Interviewer: The target is a bacterial MmcQ-like protein: MNIEEYREYCINKKGVTESFPFGKLPDVLVFKVLGKMFTATDISSFKAISVKCNPDDVDILRETYAAVQPPSYMSKKHWNKIIIDHSIPDILIKQWIDDSYDLVVKKLPVRERNKLKES

The starting nanobody, numbered sequentially along its chain, is: QVQLVESGGGLVQAGGSLRLSCAASGFTFDDFIMAWFRRAPGKEREFVAAISSDGGSTFYTDSVKGRFTISRDHAKNTVSLQMNSLRPEDTAVYYCATADLEEDKQYWGQGTRVTVSA

This is the structural model for those sequences.
Amino acid sequence: MNIEEYREYCINKKGVTESFPFGKLPDVLVFKVLGKMFTATDISSFKAISVKCNPDDVDILRETYAAVQPPSYMSKKHWNKIIIDHSIPDILIKQWIDDSYDLVVKKLPVRERNKLKES
Amino acid sequence: QVQLVESGGGLVQAGGSLRLSCAASGFTFDDFIMAWFRRAPGKEREFVAAISSDGGSTFYTDSVKGRFTISRDHAKNTVSLQMNSLRPEDTAVYYCATADLEEDKQYWGQGTRVTVSA
């Protein structure tokens, strides 16, 4: 997976916007669903992405996959960093992005969630 | 309440050094990226340096590379900026900053003034 594929996959999900919370320095690109972050990367290097994860699964995934590590920019309890080193298949990376998106959407107020159903 | 308090600013001659410090409280310091920004008179605020939550990655704007060093102390909840080989162009108010990316909130200190005389 390269940066163009990652951006295209994230931005094409319903209700998603992108932003640079530090004005590109550091070059952290953040994708949000209805204003809430579900994934991020350092766009200049694209060596890893971060995704939100169920706290019960965070440690299991780190133990299962060498490329899954604690994040550099957010809570170690709720987020994992996935190293983009070709050891993790793109389909699994996409599944983890989807899981993160769904976790964030699940915590939205019901009224906000309903906006995503109307398309 | 998140608080960021800068110190260490002052007047220094060109070629000199200063060390800025930022005391942080009201959040889990170990989980947050920390950064320094500056605003020169009549200019927009610009990025200077950043350090990852674990201290393993540092980032610098091109004009300060090789002269400035950012560091953090997890025992004291402080971030520091060592500024060497100072130039008049480094004259600015320097701000300590962090962001809560999950809550989409940015936090800024009040700033410390650095003046570099020719």

Designer: Every structure and change in binding here is predicted, not measured.

Interviewer: The first round puts F32Y in the binder's CDR1. Is it an upgrade?

Designer: No, more of a predicted sidegrade. Neither version settles into a reliable position on the target, so there are no contacts to interpret. The starting design remains the incumbent, the best so far, on which each change is made.

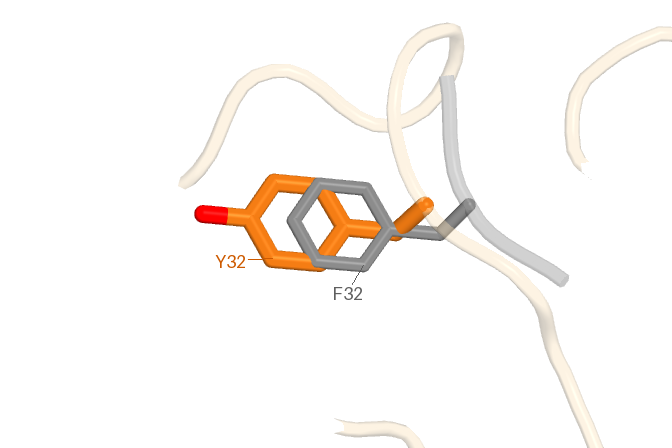
Binder change F32Y, with the old side chain gray and the new one orange; target residues, blue in close-ups, are too distant to appear here. Here and below, any dashes link polar atoms that lie close in one sampled model; the discussion ignores those that don't recur across predictions.

Interviewer: Judge Q106Y, in CDR3. Does binding drop?

Designer: No, predicted binding climbs, and Q106Y is kept. The nanobody now has a credible pose, with its Y106 hydrogen-bonding to the backbone of target P21. The rigid ring may hold the hydroxyl where it helps anchor the loop.

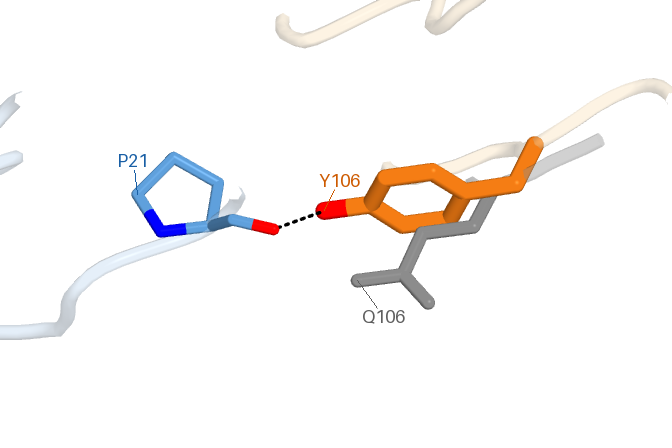
Q106Y beside target P21.

Interviewer: Does L101I, also in CDR3, retain, exceed or fall short of the incumbent's binding?

Designer: It exceeds it in the prediction and carries forward. Both side chains rest against target P21, F22 and M37. Nearby, binder E102 gains contact with target M37, while binder A99 leaves target F22. Isoleucine branches closer to the backbone, which may suit the shape of this hydrophobic patch.

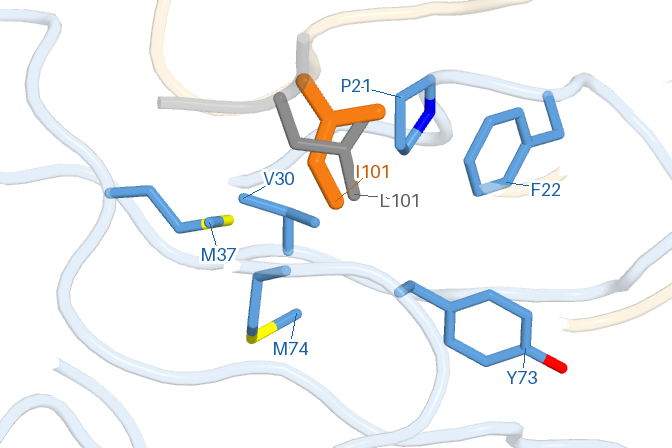
L101I among target P21, F22, M37 and Y73.

Interviewer: Is the neighboring change E102M an upgrade?

Designer: No, a large predicted downgrade. The glutamate lies against target M37 and W79, hydrogen-bonds to that tryptophan and forms a salt bridge with target K52. With methionine, no dependable pose emerges, probably because an oily chain cannot replace those polar bonds.

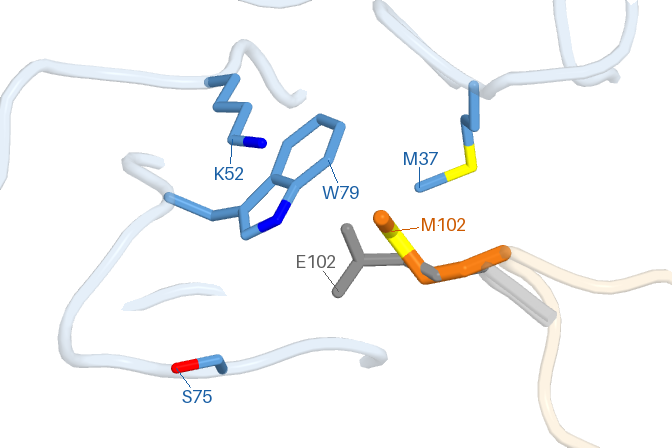
E102M with target M37, K52 and W79.

Interviewer: In CDR2, does binding drop with S52I?

Designer: No, it is predicted to climb, giving a new incumbent. Serine only grazes target S72 and Y73, whereas isoleucine sits against S72. Binder D54 also gains packing and a hydrogen bond there, plus a salt bridge to target K81. Binder D31 loses its hydrogen bond to the target's K76 backbone, and binder I33 leaves target Y73, but the added bulk seems to seat CDR2 better.

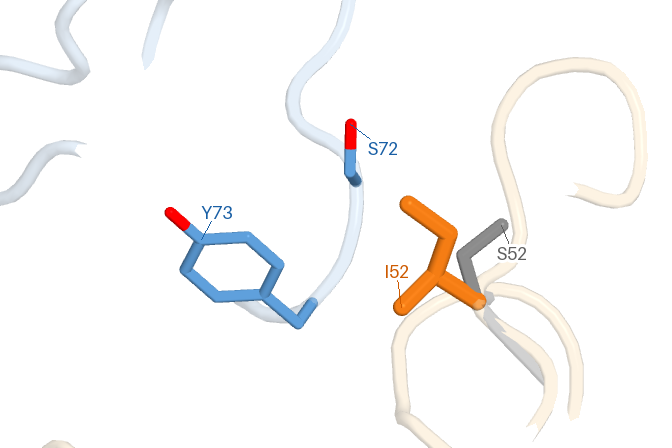
S52I beside target S72 and Y73.

Interviewer: Back in CDR3, how does E102Q compare with the incumbent?

Designer: Its predicted binding falls far short. Glutamine merely brushes target M37 and W79, without the salt bridge to target K52 or the hydrogen bond to W79. Since it is nearly the size of glutamate, this points to the negative charge as the important feature.

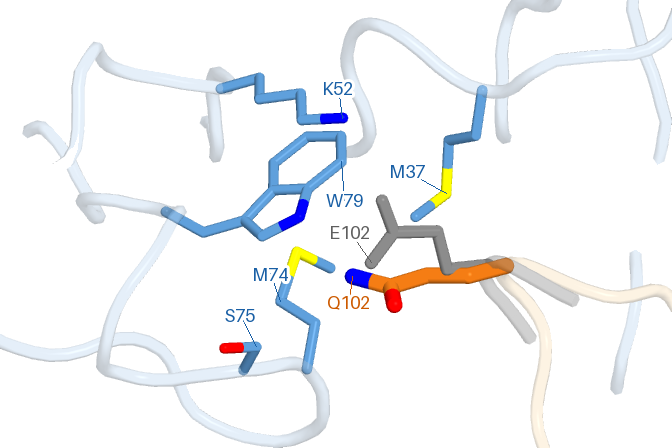
E102Q with target M37, K52 and W79.

Interviewer: Is Y106G an upgrade?

Designer: No, a steep downgrade in the prediction. Glycine has no side chain to reach the backbone of target P21, and the distant bridge from binder D54 to target K81 also disappears. Extra flexibility in CDR3 may add to the cost.

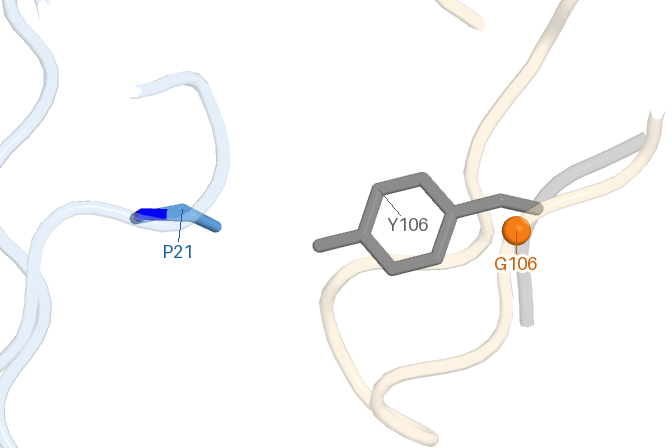
Y106G beside target P21.

Interviewer: Judge S53T, in CDR2. Does binding drop?

Designer: Yes, predicted binding drops. Serine hydrogen-bonds to target K76 and, through both backbone and side chain, to the backbone of target S72. Threonine keeps none of this. Binder D54 also loses its bonds to target S72 and K81, pairing with K76 instead. The extra methyl may crowd a close fit and shift the loop.

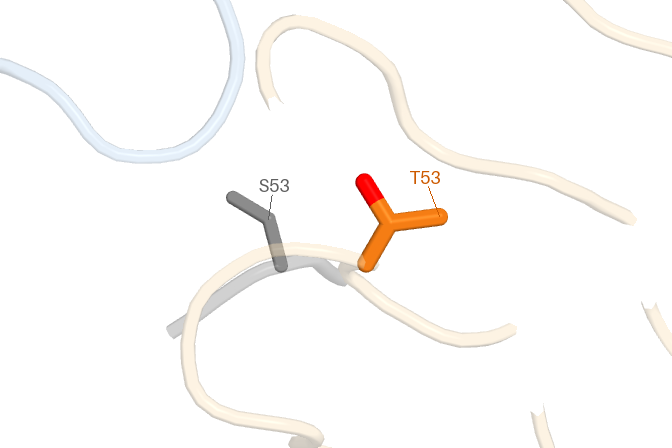
S53T, with the old binder overlaid on the new pose and no target residue near enough to draw.

Interviewer: Does E102P retain, exceed or fall short of the incumbent's binding?

Designer: It is predicted to fall short. Proline touches target M37, M74 and W79 but cannot make glutamate's polar bonds, and binder I101 loses target F22 and M37. New packing elsewhere, including binder F37 against target F22, may explain why it costs less than methionine or glutamine.

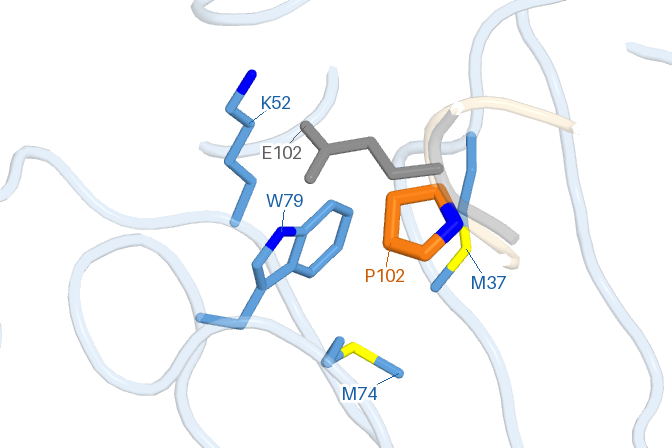
E102P with target M37, K52, M74 and W79.

Interviewer: Is F59Y, in CDR2, an upgrade?

Designer: No, it comes out as a computed sidegrade, so the incumbent keeps phenylalanine. Either ring lies against target P26, and tyrosine also reaches target L25. The ring seems to do the work, with little gained from the hydroxyl.

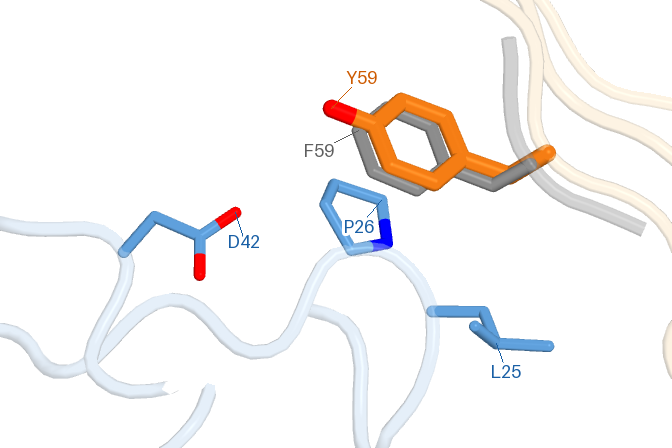
F59Y near target L25, P26 and D42.

Interviewer: Take E102Y, in CDR3. Does binding drop?

Designer: Yes, modelled binding drops sharply, and the nanobody can no longer be placed with confidence. A bulky neutral ring cannot replace the salt bridge to target K52, and may fit poorly beside target M37 and W79.

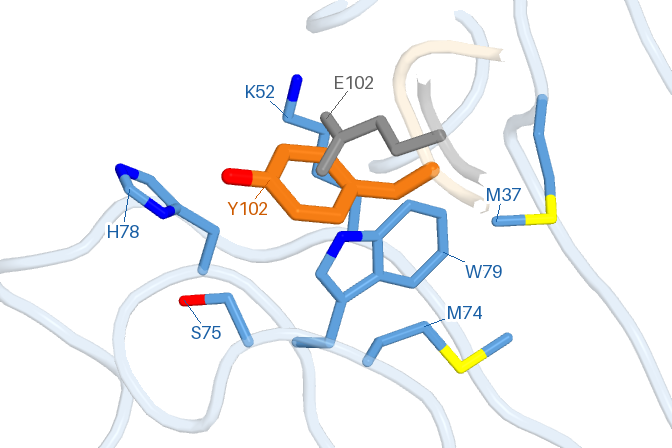
E102Y with target M37, K52, H78 and W79.

Interviewer: Where does D104G, further along CDR3, stand against the incumbent?

Designer: Far short of it, by prediction. The aspartate forms a salt bridge with target K32, while glycine makes no lasting contact. Losing that charge pair is the simplest explanation, though a looser loop could contribute.

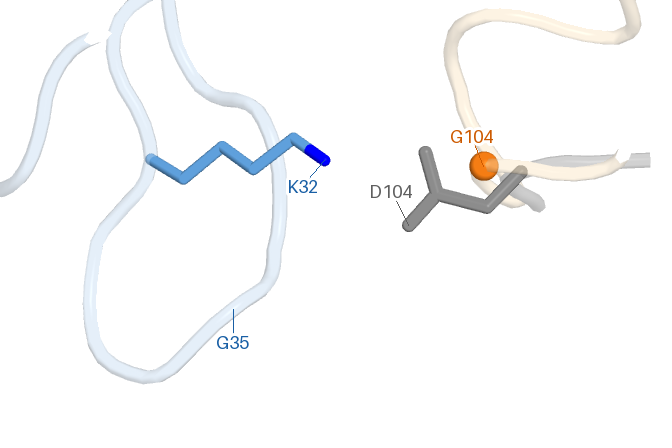
D104G beside target K32 and G35.

Interviewer: Is D54L, in CDR2, an upgrade?

Designer: No, a major predicted downgrade. Aspartate touches and hydrogen-bonds to target S72 and pairs with target K81; leucine finds no stable partner. Binder S53 also loses its backbone-to-backbone bond with target S72, and binder D31 leaves target S75. This polar spot appears to suit a greasy side chain poorly.

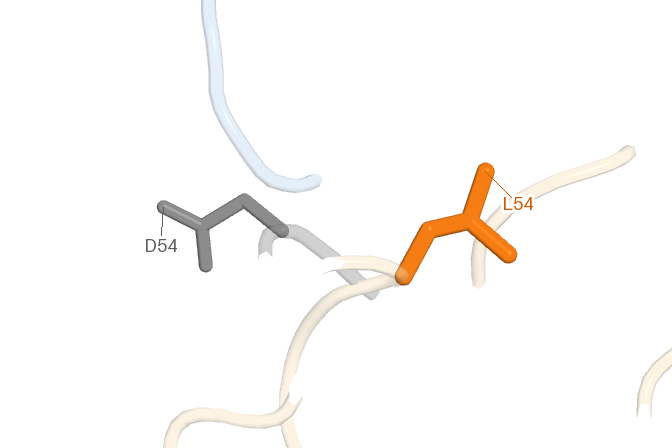
D54L, with the old binder overlaid on the new pose and no target residue near enough to draw.

Interviewer: Judge I52L, in the same loop. Does binding drop?

Designer: No, computed binding climbs, and this becomes the incumbent. Leucine keeps the contact with target S72 and adds Y73, perhaps because its branch sits farther out. Binder D31 regains its hydrogen bond to the target's K76 backbone. The bridge from binder D54 to target K81 goes, so that pairing looks dispensable.

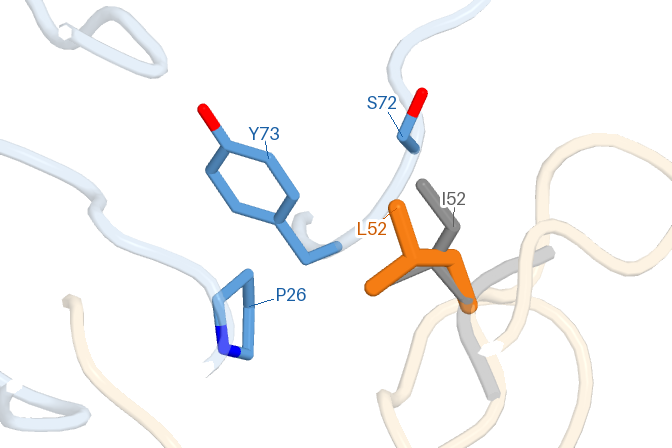
I52L near target P26, S72 and Y73.

Interviewer: On this new incumbent, does E102Y retain binding, exceed it or fall short?

Designer: It again falls far short in the prediction. Glutamate still engages target M37, K52 and W79, and tyrosine again leaves the pose uncertain. Better packing in CDR2 apparently cannot cover for that loss in CDR3.

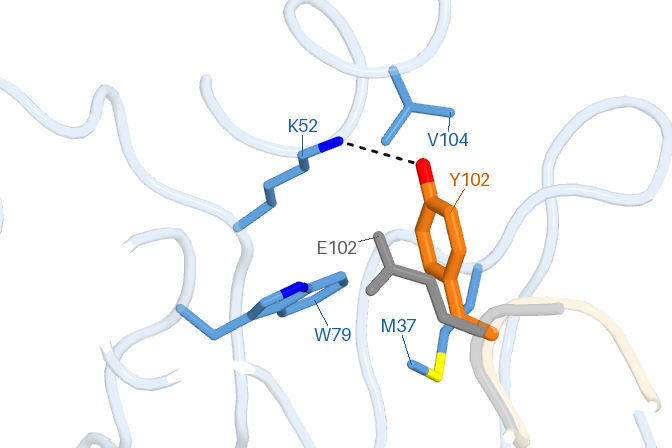
E102Y with target M37, K52, W79 and V104.

Interviewer: Is Y106L an upgrade?

Designer: No, a large computed downgrade. Leucine has no hydroxyl for the backbone of target P21 and holds no steady contact. Binder E102 also loses its bridge to target K52, suggesting that the tyrosine helps position the rest of CDR3. A new hydrogen bond from binder S53 to the target's Y73 backbone does not compensate.

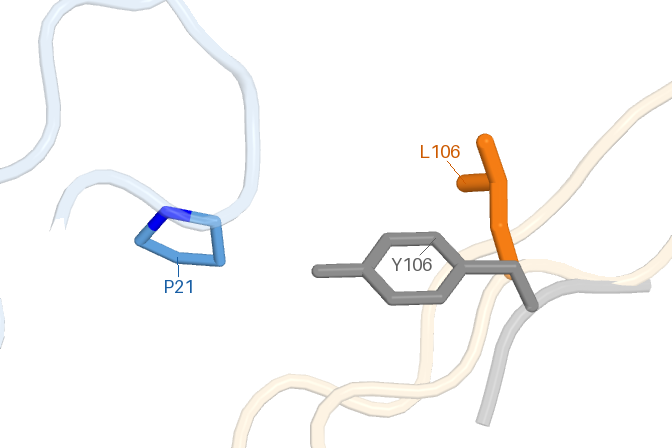
Y106L beside target P21.

Interviewer: Does binding drop with I101L, which restores the original residue?

Designer: Yes, it is predicted to drop. Both isomers touch target P21, F22, M37 and Y73, but with leucine, binder E102 loses its packing against target M37. That mirrors the earlier round and suggests isoleucine helps by positioning its neighbor.

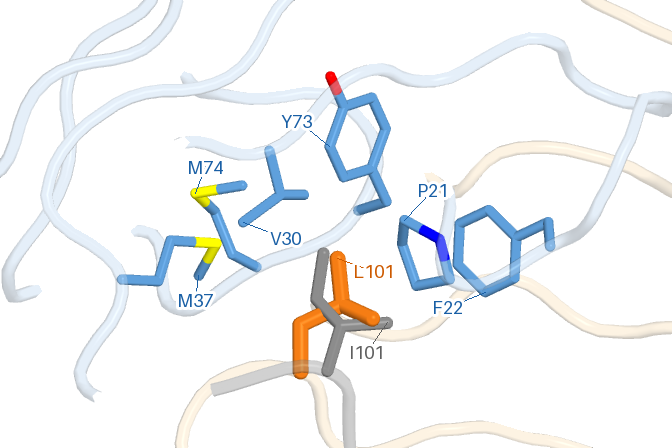
I101L among target P21, F22, M37 and Y73.

Interviewer: How does Y106E compare with the incumbent?

Designer: Its expected binding falls far short. Glutamate leans on target F22, but its carboxylate cannot donate a hydrogen bond to the backbone of target P21. Binder D31 and S53 also lose hydrogen bonds to target K76. Glycine, leucine and glutamate all lack the P21 bond, which supports its importance.

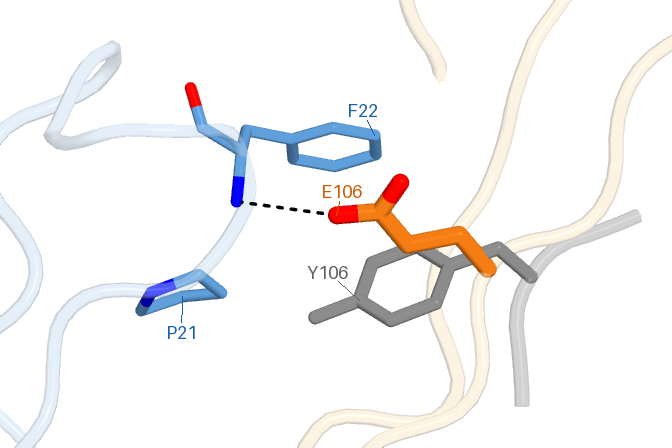
Y106E beside target P21 and F22.

Interviewer: Which design is best overall?

Designer: The one carrying S52L, L101I and Q106Y. It is predicted to bind far better than the start, with moderate confidence in its interface: QVQLVESGGGLVQAGGSLRLSCAASGFTFDDFIMAWFRRAPGKEREFVAAILSDGGSTFYTDSVKGRFTISRDHAKNTVSLQMNSLRPEDTAVYYCATADIEEDKYYWGQGTRVTVSA

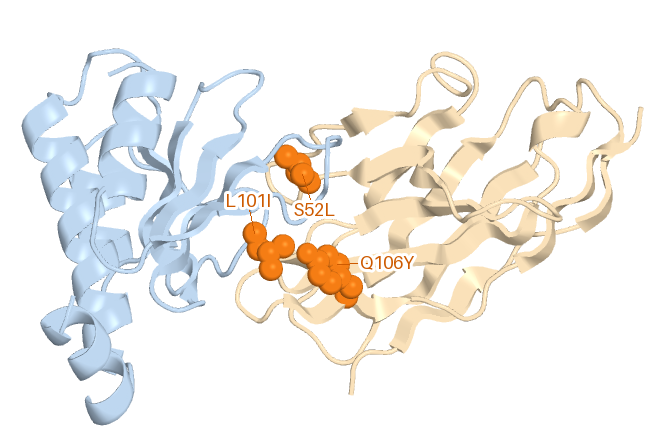
The final complex, with the target pale blue, the binder pale orange and side chains that differ from the start as orange spheres.

Interviewer: What does this target want from a binder?

Designer: In CDR3, the predictions favor acidic side chains beside a hydrophobic anchor. Binder E102 pairs with target K52 and hydrogen-bonds to W79, and binder D104 pairs with target K32. Isoleucine at 101 suits the target's P21, F22, M37 and Y73 patch, while tyrosine at 106 reaches the target's P21 backbone.

In CDR2, they favor leucine at 52 against target S72 and Y73, followed by the small polar S53 and D54 to hydrogen-bond with target S72. Either phenylalanine or tyrosine serves at 59. Binder D30 and D31 engage the target's M74 to K76 loop, and binder I33 and F47 cover the target's F22, L25 and P26 patch, though no round tests those positions.

The predictions argue against removing the acids at binder positions 54, 102 and 104, giving up the tyrosine at 106, or adding a branch at 53. Even leucine and isoleucine are not interchangeable: the favored shape differs between 52 and 101.